# A minibinder interface with TnpB

The target is the bacterial IS66 family insertion sequence element accessory protein TnpB.

Target sequence: MFRLADDVKVYLHREPVDLRAGIDSLAILVEQTMQLDPWSRSIFAFCNRQRDRMKLLFFDRQGFILLLN

Starting binder sequence: DDEDDPFYVIIRIFKIDKDDPDIEELLEILKKKKPKNFTYRDALFFLADAMLVILRKYGPDDGDKYKVIVELPNGDYYVFIPRIVN

A model of the two together, with the target as the first chain:
Amino acid sequence: MFRLADDVKVYLHREPVDLRAGIDSLAILVEQTMQLDPWSRSIFAFCNRQRDRMKLLFFDRQGFILLLN
Amino acid sequence: DDEDDPFYVIIRIFKIDKDDPDIEELLEILKKKKPKNFTYRDALFFLADAMLVILRKYGPDDGDKYKVIVELPNGDYYVFIPRIVN
């Protein structure tokens, strides 16, 4: 197991979310519910109720990026 | 107590010897599942798939006891230790 650069952390939102939520809604969830900084060097993961879809939200130099599984 | 040892799920793609027949088979599997430009973003998609498997099998309460290691075909590693947050 390598300890590569630990600049990136992954945080999973415990409760399922409606994956129709966009960047703004998910960033609010990160700030208000998870009490984390959505602009940090972190990746925030959100899962649907069925646990078969996931969105990853993170801030890059050019803005927020939302990756769909 | 806080003696919750995480179960390790290591998704190791391969480690080096391209002449090994088992490595060749693994590379073919990876070619079918990944884009031709294998990047950090591609590792994030594999991370998402691994987290979904963990969540479906163990639920969110045990999901943070696992570590996910994605080894890329070029030998680079990405280590993800997910944390579950309310």

Every structure and binding outcome here is a computed prediction, not a measurement.

## Helix 1 and the tip of strand 4

Substituting L47T and L55R into the starting binder is predicted to weaken binding. Both leucines sit in helix 1, where L47 rests against target V10 and L55 against target L12 and C47. Polar replacements plausibly suit this nonpolar patch poorly, but the candidate cannot be placed reliably, and neither substitution is isolated. The starting binder remains the parent sequence.

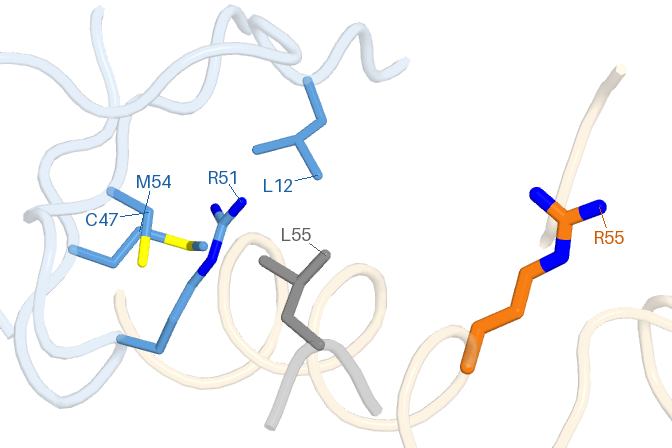
L55R overlaid on the parent's pose, with the old side chain gray, the new one orange, and target L12, C47, R51 and M54 blue. Each close-up shows one of several predicted models, with close polar atoms joined by dashes; the description keeps to bonds found in a majority of the models.

V85I is predicted to be binding-neutral. In strand 4, either side chain touches target Y11 and M34, though isoleucine loses target L36. Backbone hydrogen bonds to target L12 and R14 persist, which may explain the tolerance. The parent keeps valine.

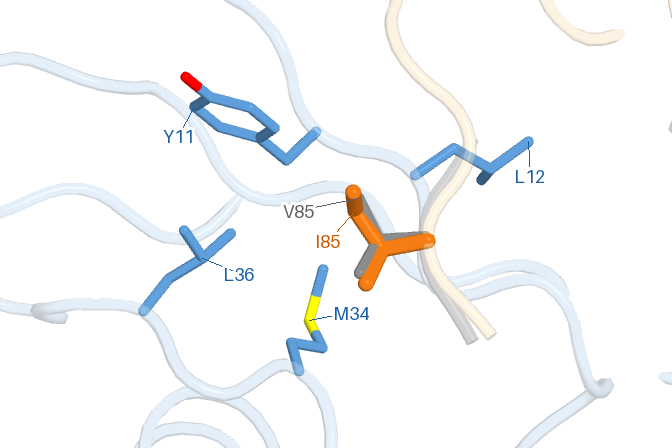
V85I beside target Y11, L12, M34 and L36.

## The face of helix 1

A48M with K65R: predicted binding improves over the parent sequence. Like alanine, M48 meets target M54, L56 and N69, and binder L44 now reaches target L56 too. The longer, flexible methionine probably fills this largely hydrophobic surface better. Binder loop position 65 makes no lasting target contact either way, although it could contribute indirectly. Both substitutions carry forward.

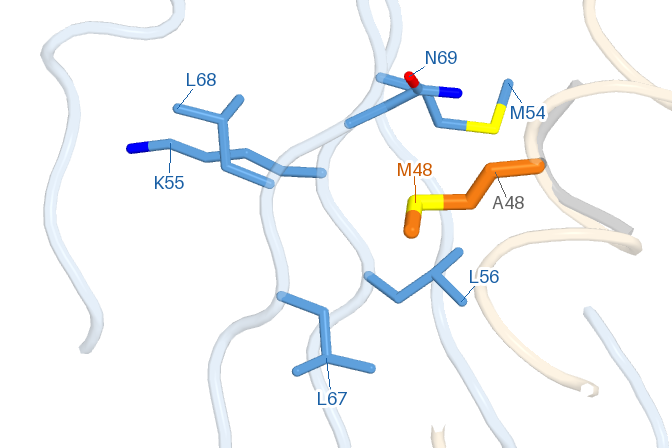
A48M among target M54, L56, L67 and N69.

Engineered into the parent sequence, L44I and I69L are expected to loosen binding greatly. Binder L44 lies against target L56, F58 and L67, whereas I69, in strand 3, has no regular target partner. No dependable docking emerges for the pair, which is dropped. Isoleucine branches next to the backbone and may fit the helix poorly, but I69L could also disturb the fold.

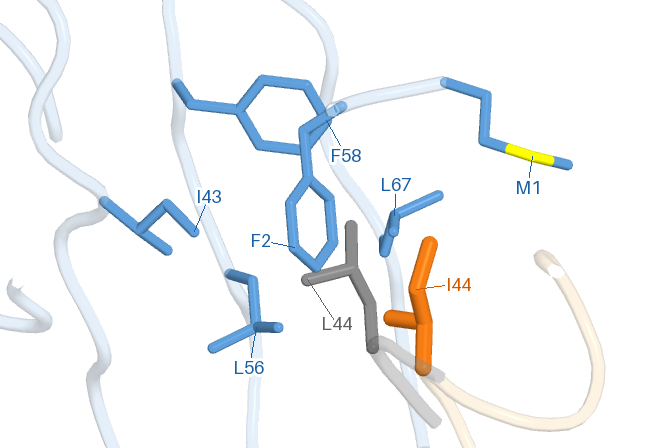
L44I near target I43, L56, F58 and L67.

The predicted effect of M51R is that binding gets much weaker. Binder M51 nestles among target V10, L12 and M54, and with arginine the binder's placement becomes uncertain. Burying a charge among these hydrophobic side chains is probably costly. Methionine stays.

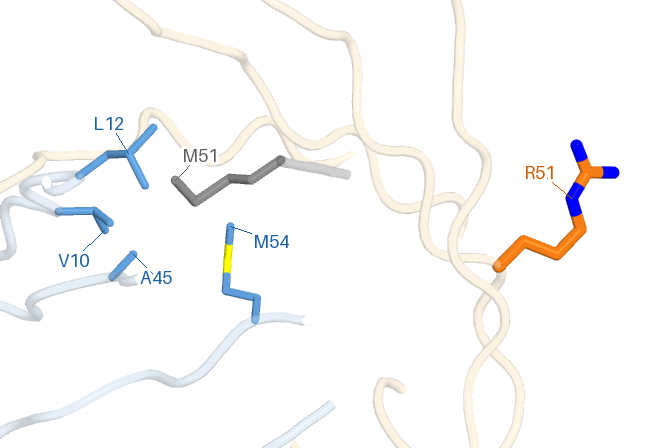
M51R overlaid on the parent's pose, with target V10, L12, A45 and M54.

L44Y with N86E is modelled as binding-neutral. Tyrosine keeps target F58 and L67, trades L56 for M1, L4 and I43, and hydrogen-bonds to the target F2 backbone. At the binder's tail, E86 turns a glancing contact with target R14 into a salt bridge, but approaches the like-charged target E15. The binder shifts, and its Y77, F80 and I81 lose contacts. Gains and losses may cancel, and neither substitution is kept.

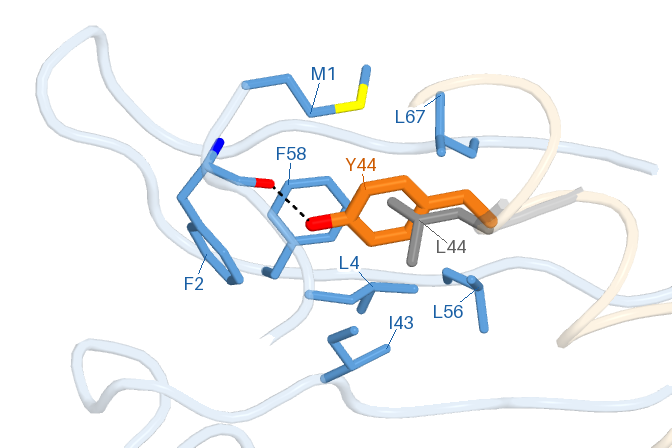
L44Y with target M1, F2, L4, I43, F58 and L67.

L52H with Y77W: predicted binding deteriorates, so the parent sequence stands. Binder L52 lies along target R51, D52, R53 and M54, and Y77 in strand 4 touches target L4. Even charged residues offer nonpolar carbon surfaces, which leucine may cover better than histidine. Tryptophan's bulk could also be responsible, and the modelled complex is too uncertain to tell.

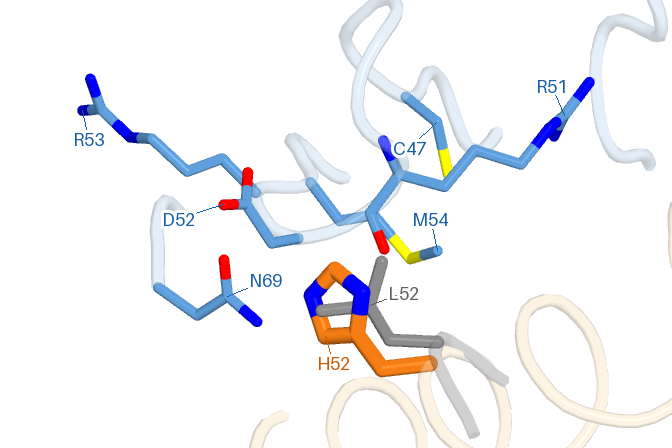
L52H beside target R51, D52, R53 and M54.

## Loops near target R14

Built into the parent sequence, D61K is predicted to tighten binding greatly, and it carries forward. Binder D61 forms a salt bridge with target R14, which lysine only grazes. Elsewhere, binder D76 gains contact with target F2 and L4, including a hydrogen bond to the F2 backbone, while binder Y77 loses its packing against target L4. Local charge does not explain the improvement, which may reflect a broader adjustment. A visible salt bridge is not necessarily worth preserving.

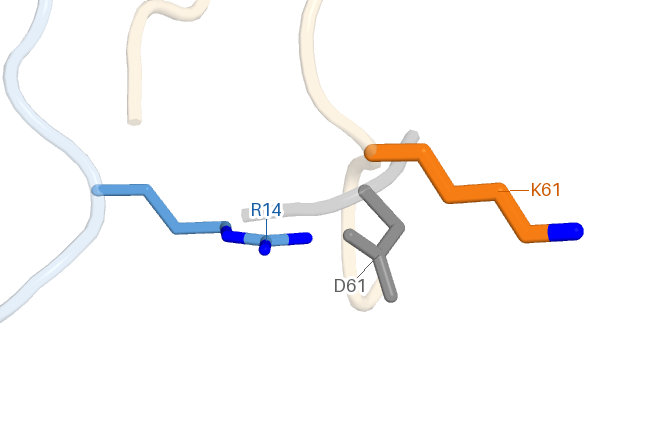
D61K beside target R14.

N86Y is expected to make binding neither stronger nor weaker. The binder's terminal residue exchanges a hydrogen bond to target R14 for packing against R14 and E15, apparently an even trade. The parent retains asparagine.

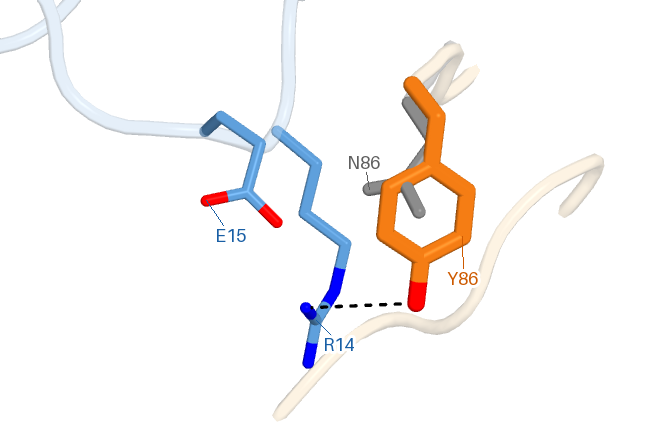
N86Y with target R14 and E15.

## Along strand 4

G75I is computed to be binding-neutral and is not adopted. Glycine skims target M1 and F2, and isoleucine skims only F2. Binder D76 and Y77 lose their hydrogen bonds to target F2 without evident penalty, suggesting that those bonds are dispensable.

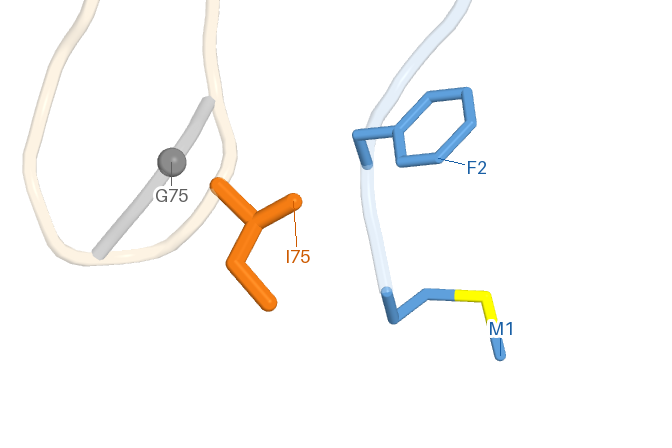
G75I near target M1 and F2.

I81W: predicted binding holds steady, and the parent sequence is unchanged. Isoleucine touches target D7 and makes backbone hydrogen bonds with target V8 and V10, while tryptophan only brushes target R3 and V10. Binder P60 and V79 also lose contacts. New ones, from binder L47 to target V10 and binder N86 to target H13 and R14, may compensate.

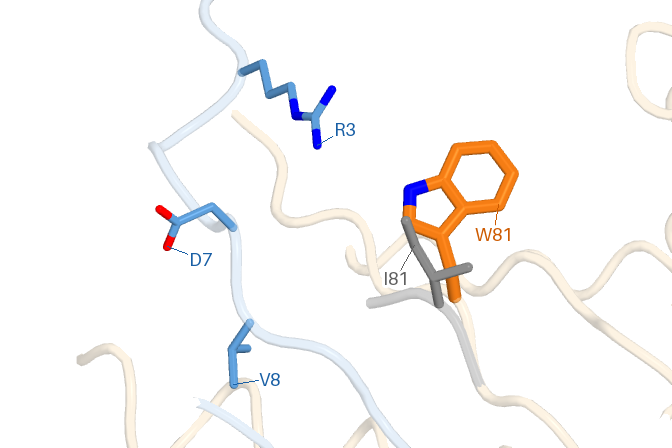
I81W near target R3, D7 and V8.

Introduced together, D62M and Y78F are expected to loosen binding sharply. Binder loop residue 62 moves its faint contact from target R14 to L12, while residue 78 keeps target L4 but loses A5. Binder L47 and D49 gain contacts as M51, L55 and D76 lose some. Removing a loop charge or the tyrosine hydroxyl may unsettle the binder, but the effects cannot be separated. Both substitutions are discarded.

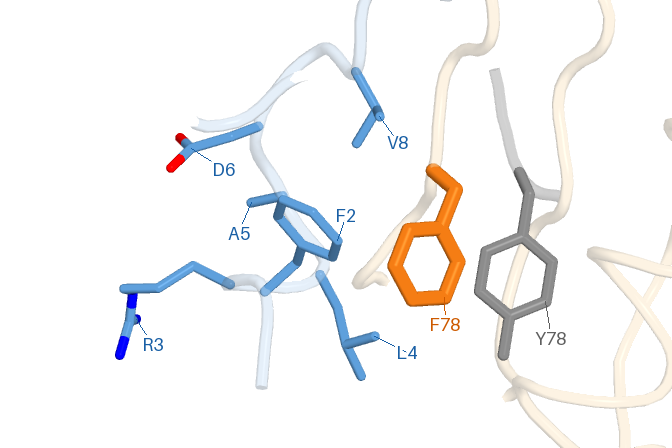
Y78F with target F2, L4, A5 and V8.

The computed effect of P82E is that binding gets far weaker, so proline stays. Both residues touch target V10. Binder D76 and Y77 lose contacts with target F2, but similar losses are tolerated with G75I, so the contacts leave this drop unexplained. Proline may hold the strand in a useful shape, or glutamate's charge may sit badly beside valine.

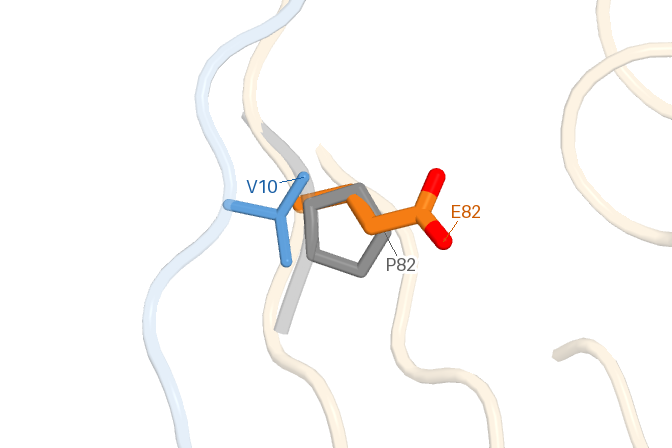
P82E against target V10.

V85D is a predicted loss for binding and is set aside. Aspartate retains target M34 and the backbone bond to target L12, but gives up target Y11 and the backbone bond to target R14. A new salt bridge from binder D62 to that arginine does not rescue it. Taken with V85I, this suggests that position 85 prefers a hydrophobic, strand-favoring side chain.

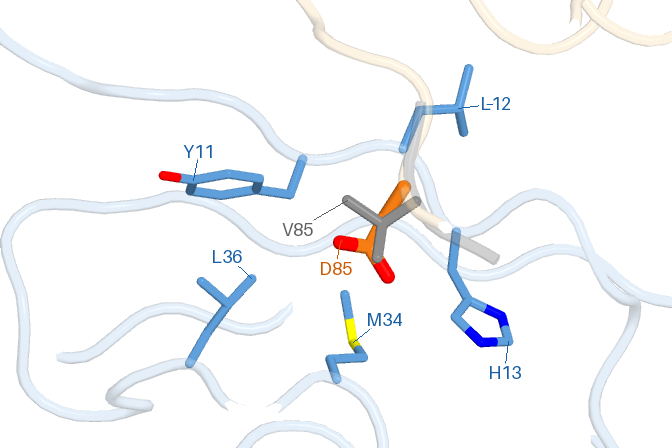
V85D with target Y11, L12, H13 and M34.

## The surface around target V10

L47I with E71L: modelled binding falls below that of the parent sequence, which is retained. Binder residue 47 loses its light touch on target V10 and L56, and position 71 in strand 3 has no consistent target contact before or after. Binder F45 and M48 gain target L67, while D76 and Y77 lose contacts. These changes offer no clear cause, though either substitution might affect the binder's fold.

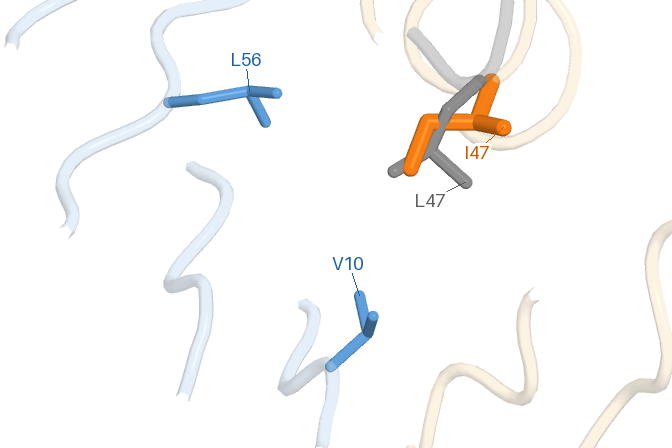
L47I near target V10 and L56.

Engineered into the parent sequence, M51G and I81L are predicted to loosen binding severely, and no trustworthy bound arrangement results. Glycine removes the side chain that covers target V10, L12, A45 and M54, and tends to destabilize helices. Leucine could in principle preserve I81's backbone bonds to target V8 and V10. Given M51R and I81W, position 51 is the likelier cause, though this pair cannot prove it. Neither is kept.

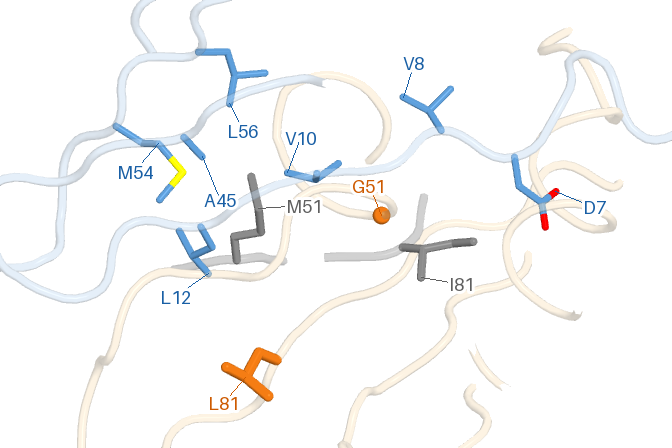
M51G and I81L overlaid on the parent's pose, with target V8, V10, L12, A45 and M54.

## The whole interface

The best design carries A48M, K65R and D61K, and its predicted binding is far better than the starting binder's.

Final sequence: DDEDDPFYVIIRIFKIDKDDPDIEELLEILKKKKPKNFTYRDALFFLMDAMLVILRKYGPKDGDRYKVIVELPNGDYYVFIPRIVN

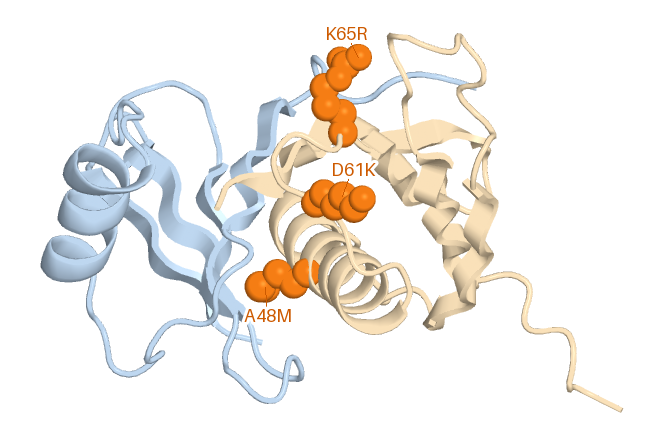
The final complex, with the target pale blue, the binder pale orange, and the side chains changed by A48M, D61K and K65R as orange spheres.

The predictions favor a hydrophobic face on binder helix 1, formed by L44, M48, M51, L52 and L55, over target V10, L12, M54, L56 and their neighbors. M51 has the most direct support, while M48 is favored in combination with R65. Position 44 accepts tyrosine, at least alongside N86E.

They also favor backbone pairing through binder Y77, V79, I81, R83 and V85, along the target stretch from F2 to R14. This strand does best with proline at 82 and valine or isoleucine at 85. In the loop near target R14, lysine at binder position 61 is strongly preferred to aspartate, whereas positions 75, 81 and 86 tolerate larger residues without benefit.

The changes to avoid are arginine at 51, acidic residues at 82 or 85 and, less certainly because they come from paired substitutions, polar residues, glycine or isoleucine on the helix face, and D62M with Y78F.